Scientist: The target is an archaeal 3-beta hydroxysteroid dehydrogenase.

Target sequence: MDTDAIETVFVAGASGDTGRHLLRLLDRRVPTVRALTRSAERTPELRSLGADEVVVDDLLDPDGDDLAGALADTDVVLSAVGSDATDVLGSGPYVDGEGTVALLEAAVDAGVAAFVMESAIGVGDEPASRLATAFDVAIRPLQAAKATAEAAIRDADVRHTILRPGVLTNGPRTDTASVAEPGAKLWGAVSRADVARLMAAAPVTDAAADRTFEVVSEPAFPDRSLSVDWRLPGRDDADVPVRTE

Starting minibinder sequence: GLSDNELQTFQALLFIVYKKHGKEAAKEAIEILLKEYPDAKEMAERFVEVFLDGEPNPEADKENEELIDLVFN

Structure prediction before any mutation:
Amino acid sequence: MDTDAIETVFVAGASGDTGRHLLRLLDRRVPTVRALTRSAERTPELRSLGADEVVVDDLLDPDGDDLAGALADTDVVLSAVGSDATDVLGSGPYVDGEGTVALLEAAVDAGVAAFVMESAIGVGDEPASRLATAFDVAIRPLQAAKATAEAAIRDADVRHTILRPGVLTNGPRTDTASVAEPGAKLWGAVSRADVARLMAAAPVTDAAADRTFEVVSEPAFPDRSLSVDWRLPGRDDADVPVRTE
Amino acid sequence: GLSDNELQTFQALLFIVYKKHGKEAAKEAIEILLKEYPDAKEMAERFVEVFLDGEPNPEADKENEELIDLVFN
């Protein structure tokens, strides 16, 4: 998509740390930013971060008419949904899986032009993790839910980008994140601010169309980093890598 | 060496193993972790002291639930 073609962006997981970075980044870059939250009491915070509209719904038990209405005239969906401790310690359903699929189906029905998912490194078959099998078993239901959502996204009739970040940190935006094709099961870290930049850029970055990327900043991928010219929506303004929050 | 974020991630994963699969599974996970990441030894020893050898501690449970939120949310 052209950088100036995006009028409306819908952010799921807007109350999470990645989602907050998305709202701040999109503020003054697109005319309308819609934020999804489960909690109506989050509305003032989301508006202060740049959300023009706040949608209150639960992707694990959505009102289908309300979700369809909220996605009306939406150009891009950015999904930064993630599980909390109650969900991770439970047996599902996981918003990362069933919630993302519900959002995807509503987005496709609404004619959304691009869908971007924050997934995780190691999702998929045979992660080359140095982690023990017991760690894989601990989070395998969550990872399987993410894999199901990824597969649904790849099969859907919508332009998509799937980002598989390494260990997420709350460090500053550095613009140093490296991307690679899937299969690099390398342990690494990346800030939520850097992930948010790539999520926002993906709909307007040709090299990101219908792609899945593994994402780390430190350590960078050894010899297989891809060179991608990530551009942000709206004007091509110079952004500082670090912001006071 | 391991960053603080990597150590926090391993601690969260150990806590999930402990809560979902019990003490013996957590002991096995610690052994496997330390084979690959010996720098996690101090974190693992504190984990054993708090969760595997000690009395139930609701405050430690809450701290590690907050750590899961930090890592996965």

All structures and effects on binding here are computational predictions, not measurements.

In the first round, does I16F give the target a stronger partner than the starting binder?

Colleague: No, a much weaker one is predicted. The binder's Ile16, in helix 1, nestles against the target's Val88, Leu89 and Ala138. With phenylalanine there, the binder cannot be placed reliably, perhaps because the rigid ring is too large for this hydrophobic spot. The starting binder remains the parent sequence.

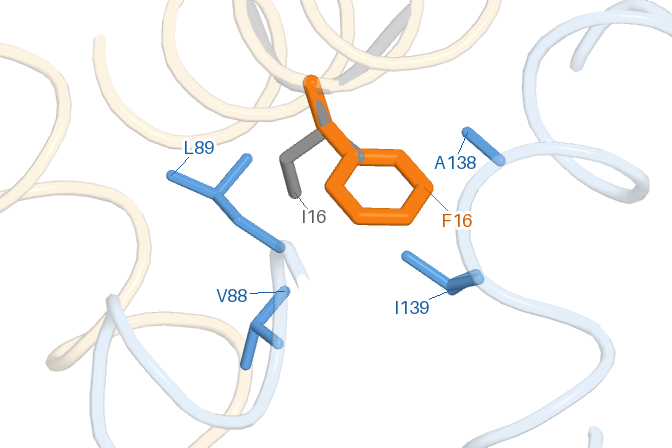
I16F is laid onto the parent sequence's pose near target Val88, Leu89 and Ala138, with the old side chain gray, the new one orange and target residues blue. Here and below, any dashes link polar atoms that lie close in one sampled model; the text counts only contacts that most of the models share.

Scientist: Is A29M, in helix 2, likely to gain or lose affinity?

Colleague: Likely neither; predicted affinity holds. Methionine reaches the target's Phe135, which alanine only grazes. Elsewhere, binder Phe10 gains contact with that ring while binder Leu14 loses it, so the packing may simply be redistributed. The substitution is not kept.

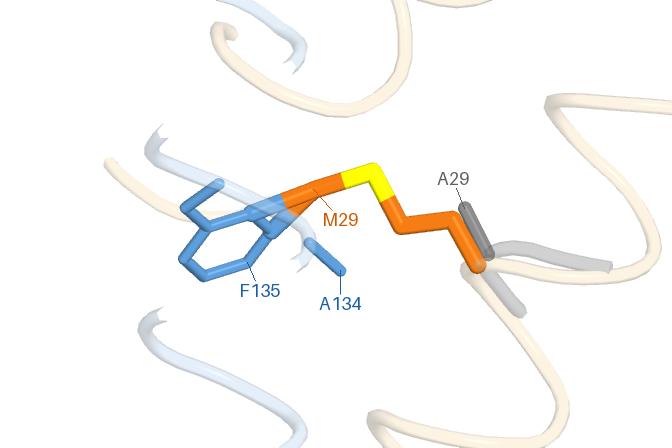
A29M is shown with target Ala134 and Phe135.

Scientist: Does A29Y/D69Y push affinity up or down?

Colleague: Down, in the prediction. The binder's Tyr29 hydrogen-bonds to the backbone of target Ala134 and rests against target Val137 and Ala138. In helix 4, however, replacing binder Asp69 removes a hydrogen bond to the target's Ala85 backbone. That loss may outweigh the new contacts, though the pair doesn't separate the effects.

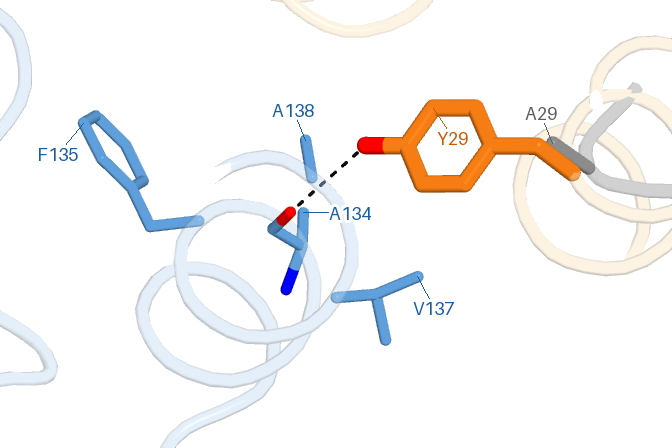
A29Y is shown with target Ala134, Val137 and Ala138.

Scientist: What would you anticipate for binding with E6D/Y37Q/I68Q?

Colleague: A large predicted decline, with no dependable bound arrangement. In the parent sequence, Glu6 and the loop residue Tyr37 only brush the target's Trp187, whereas Ile68 in helix 4 sits against target Ala85, Val88 and Leu89. A polar amide on that nonpolar patch is a plausible cause, but the other substitutions could contribute.

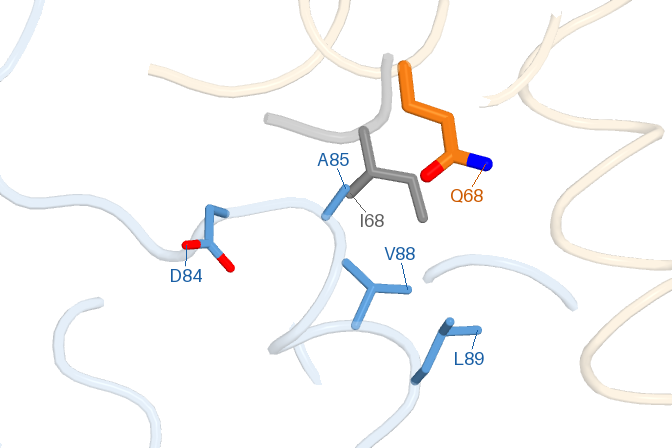
I68Q is shown with target Ala85, Val88 and Leu89.

Scientist: Might N5D/F15L/E65Y be expected to bind more poorly?

Colleague: Yes, poorer binding is expected. Binder Asp5 still meets target Thr169, and binder Tyr65 covers target Leu89 as well as Ala85. Meanwhile, binder position 15 loses its faint touch on Leu89, and binder Phe72 parts from target Leu142. No single substitution can be blamed.

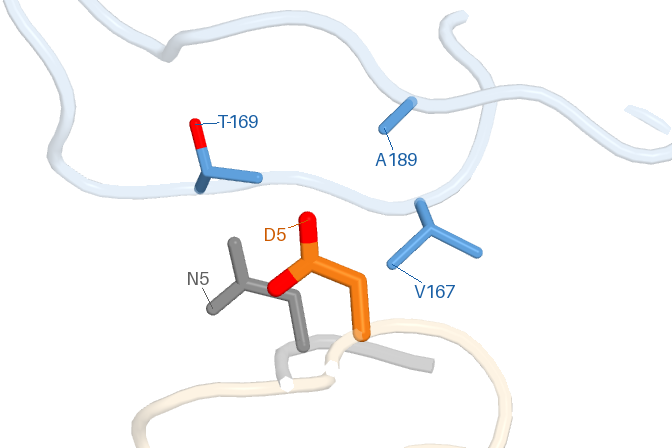
N5D is shown with target Val167, Thr169 and Ala189.

Scientist: How does V71M stack up against the parent sequence?

Colleague: Roughly level in predicted binding. The binder's Val71, in helix 4, only skims target Arg192, and methionine does little more beside target Leu168 and Arg192. The longer side chain apparently finds little to grip, and valine stays.

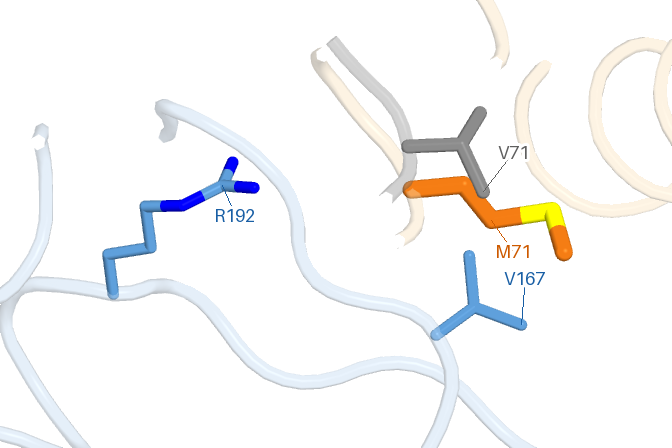
V71M is shown with target Val167 and Arg192.

Scientist: Could you check whether D69K gives the target a stronger partner?

Colleague: It gives a weaker one, by the prediction, and its placement is uncertain. The binder's Asp69 can accept a hydrogen bond from the backbone of target Ala85, which a lysine side chain cannot do. Together with the earlier tyrosine variant, this suggests that a short acceptor suits the site.

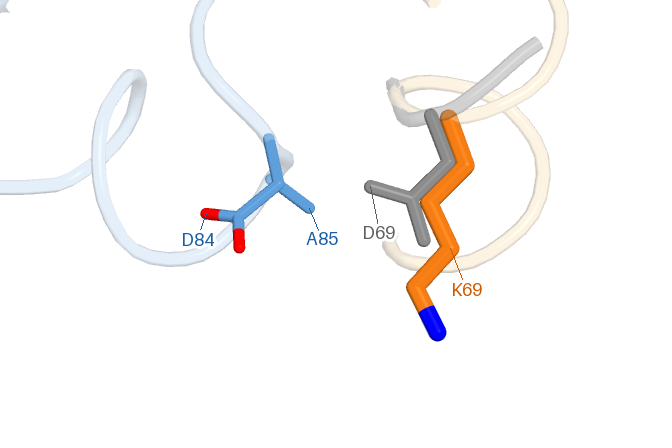
D69K is shown with target Asp84 and Ala85.

Scientist: Is I32L/E65K likely to gain or lose affinity?

Colleague: It is predicted to gain affinity, and it becomes the parent sequence. In helix 2, binder Ile32 has no consistent partner, but leucine, branching farther from the backbone, reaches target Arg130 and Leu131. In helix 4, binder Lys65 keeps the contact with target Ala85 and adds Leu89, presumably through its long hydrocarbon stem. Binder Lys20 also gains a hydrogen bond to the target's Ala138 backbone. Either substitution, or both, could be responsible.

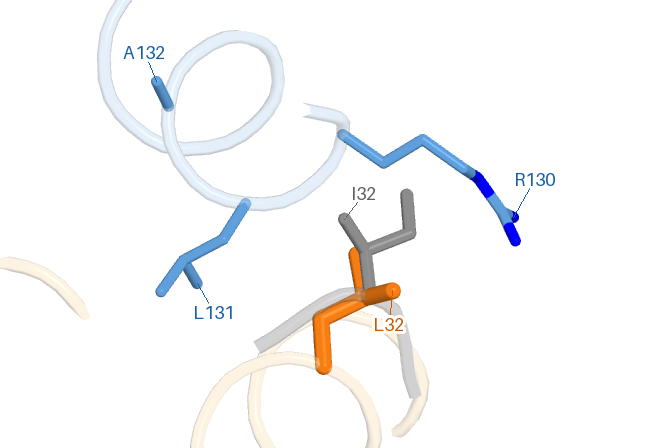
I32L is shown with target Arg130, Leu131 and Ala132.

Scientist: In your opinion, does L70Y move affinity up or down?

Colleague: Up, as modelled, so it is carried forward. This helix 4 position hydrogen-bonds to target Arg192 through its own backbone, with either side chain. The binder's Asn73 gains a hydrogen bond to the target's Ser83 backbone, while binder Glu28 loses a salt bridge with target Arg130. Tyrosine may help seat the binder's C-terminus, but its own contacts don't explain the gain.

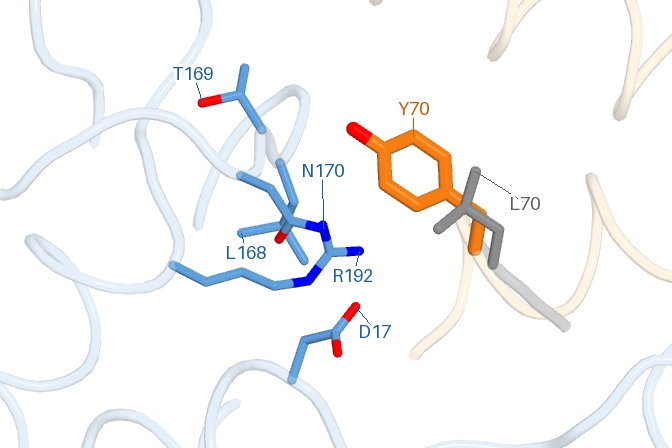
L70Y is shown with target Asp17, Leu168, Asn170 and Arg192.

Scientist: What outcome would you anticipate from F10I/K20T/L33F?

Colleague: A steep decline in predicted binding. The binder's Lys20, in helix 1, hydrogen-bonds to the backbone of target Val88, Gly90 and Ala138, and the shorter threonine loses those bonds. Binder Ile10 gives up phenylalanine's contact with target Phe135, and binder position 33 shifts from target Leu131 to Ala134. Binder Leu32 also loses its partners, so the damage may have several sources.

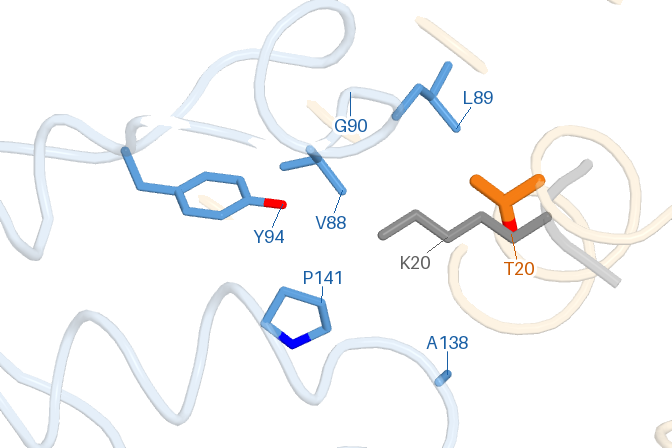
K20T is shown with target Val88, Leu89, Gly90 and Ala138.

Scientist: Might Y37H/Y70E/V71I bind more poorly?

Colleague: Yes, that is the expectation. The binder's Tyr37 now lies against target Leu131, which the smaller histidine hardly reaches. Binder Glu70 keeps the backbone bond to target Arg192, Ile71 makes no lasting contact, and binder Asn73 lets go of target Gly82 and Ser83. Looser contact at the loop or the C-terminus could account for the drop.

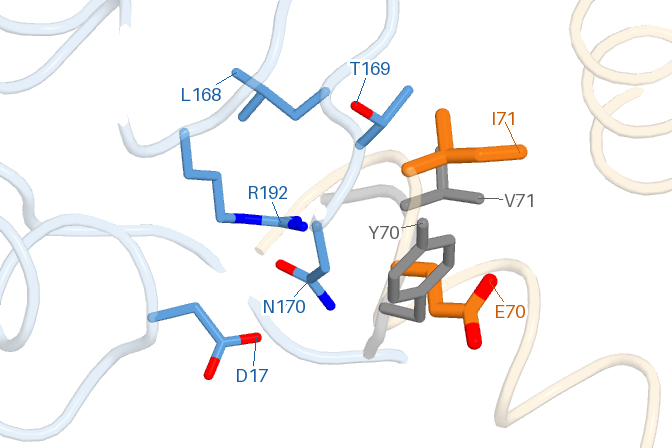
Y70E/V71I is shown with target Asp17, Leu168 and Arg192.

Scientist: How does H21P/L32E/K65L compare with the parent sequence?

Colleague: Far behind it in predicted binding, with no trustworthy docked structure. Proline replaces binder His21, which touches target Ala138, and may distort helix 1. Glutamate puts a charge where binder Leu32 meets target Arg130 and the nonpolar Leu131. Leucine at binder position 65 has less reach than the lysine spanning target Ala85 and Leu89. Their separate costs are unresolved.

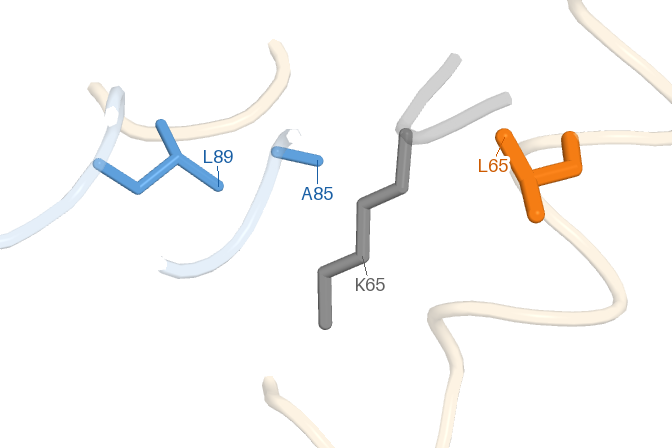
K65L is laid onto the parent sequence's pose beside target Ala85 and Leu89.

Scientist: Does H21N give the target a stronger partner?

Colleague: No, an equivalent one is predicted, so histidine stays in this round. Asparagine only grazes target Val137 and Ala138, while binder Glu28 regains its salt bridge with target Arg130. Histidine's closer contact with Ala138 therefore seems dispensable.

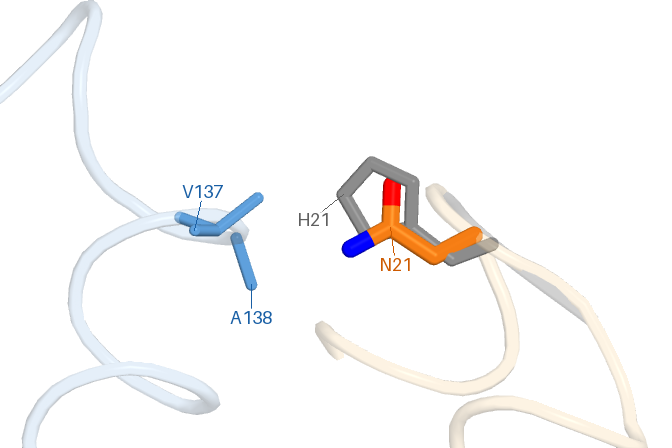
H21N is shown with target Val137 and Ala138.

Scientist: Would you assess T9M/F10I as gaining or losing affinity?

Colleague: Likely neither; affinity is expected to hold, and the pair is not kept. In helix 1, binder Met9 settles against target Val167 more fully than threonine does, while Ile10 draws back from target Phe135. The effects might cancel, or both might be small. This also hints that F10I alone does not explain the steep decline with F10I/K20T/L33F.

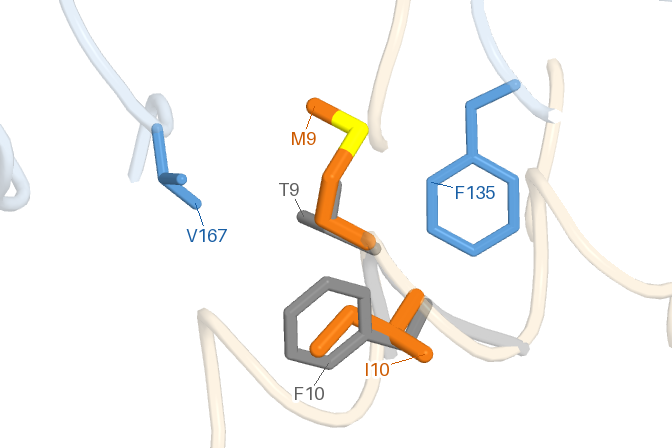
T9M/F10I is shown with target Phe135 and Val167.

Scientist: Does N5D/F15Y/H21N push affinity up or down?

Colleague: Up, by the prediction, and all three helix 1 substitutions enter the parent sequence. Binder Asp5 stays on target Thr169, Tyr15 brushes target Leu89 as phenylalanine does, and Asn21 eases off target Ala138. Binder Thr9 gains contact with target Val167, while binder Phe72 loses target Ile139. These contacts offer no clear explanation. H21N is neutral alone and N5D also appears in a losing combination, which makes F15Y a tempting candidate, but no variant isolates it.

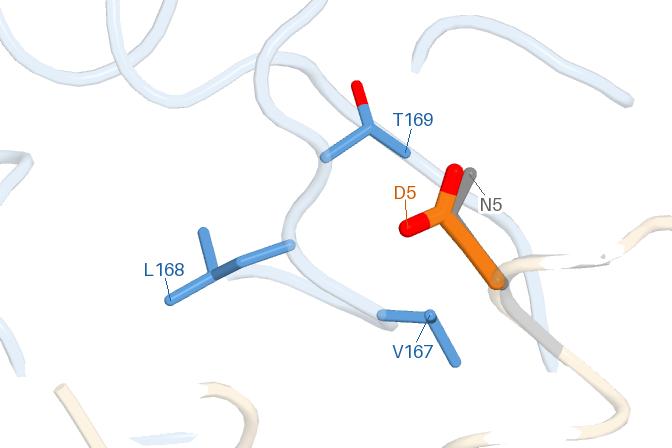
N5D is shown with target Val167, Leu168 and Thr169.

Scientist: What would you expect from K20L/L33K/F72I?

Colleague: A large decline is predicted, and the complex has no reliable geometry. Leucine cannot supply the side-chain hydrogen bonds of binder Lys20. Lysine brings a charge to where binder Leu33 meets target Leu131, and isoleucine removes the binder's Phe72 ring from target Val88 and Leu142. Each could plausibly hurt.

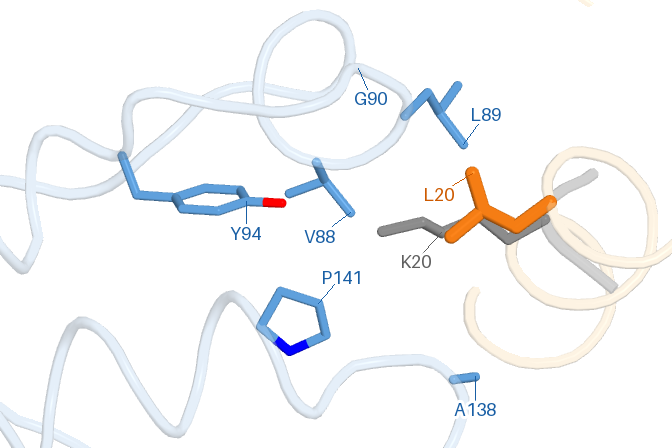
K20L is shown with target Val88, Leu89, Gly90 and Ala138.

Scientist: Might Y15W/K20I be expected to bind more poorly?

Colleague: Yes, much poorer binding is expected. Binder Trp15 and Ile20 both lie against target Leu89, but lysine's hydrogen bonds to the target backbone vanish, and binder Lys19 and Lys65 lose contact with Leu89. The bulky tryptophan may displace them. Every variant lacking binder Lys20 fares far worse, suggesting that its amino group matters, although it is never replaced alone.

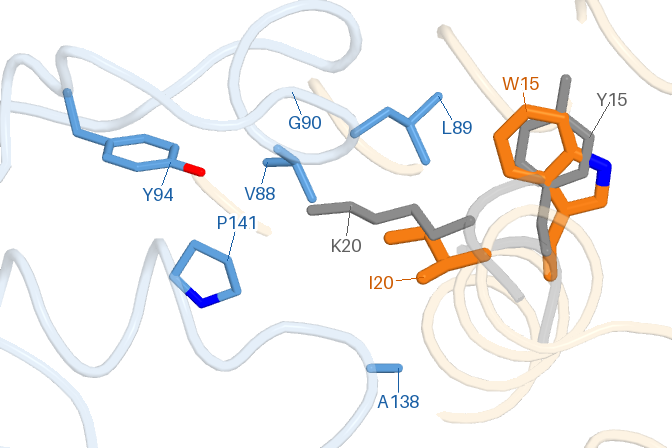
Y15W/K20I is shown with target Val88, Leu89, Gly90 and Ala138.

Scientist: Which design comes out best overall?

Colleague: The one carrying N5D/F15Y/H21N/I32L/E65K/L70Y. It is predicted to bind far better than the starting binder, with a confidently modelled interface.

Final sequence: GLSDDELQTFQALLYIVYKKNGKEAAKEAIELLLKEYPDAKEMAERFVEVFLDGEPNPEADKENKELIDYVFN

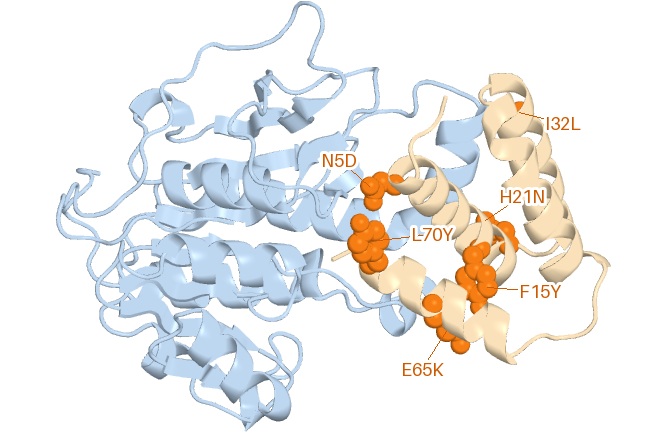
The whole final complex shows the target in pale blue and the binder in pale orange, with side chains that differ from the start as orange spheres.

Scientist: What does this target want from a binder?

Colleague: The predictions favor well-fitted hydrophobic side chains on two patches. Around target Ala85, Val88 and Leu89, they favor isoleucine at binder positions 16 and 68, with the aromatic Phe72 alongside. Around target Leu131 and Phe135, the binder supplies Leu13, Leu14, Val17, Leu32, Leu33 and Tyr37, plus a seemingly more replaceable Phe10.

They also favor polar groups that reach the target's backbone: a long donor, lysine, at binder position 20, a short acceptor, aspartate, at 69, and asparagine at 73. Tyrosine at binder position 70 helps on its own, while Leu32 with Lys65, and Asp5 with Tyr15 and Asn21, are supported only as groups.

The predictions argue against phenylalanine at binder position 16 and against replacing Asp69. Less directly, they warn against losing Lys20, putting proline in helix 1, or placing polar side chains at 32, 33 and 68. Extra contact alone, as with methionine at 29, need not improve predicted binding.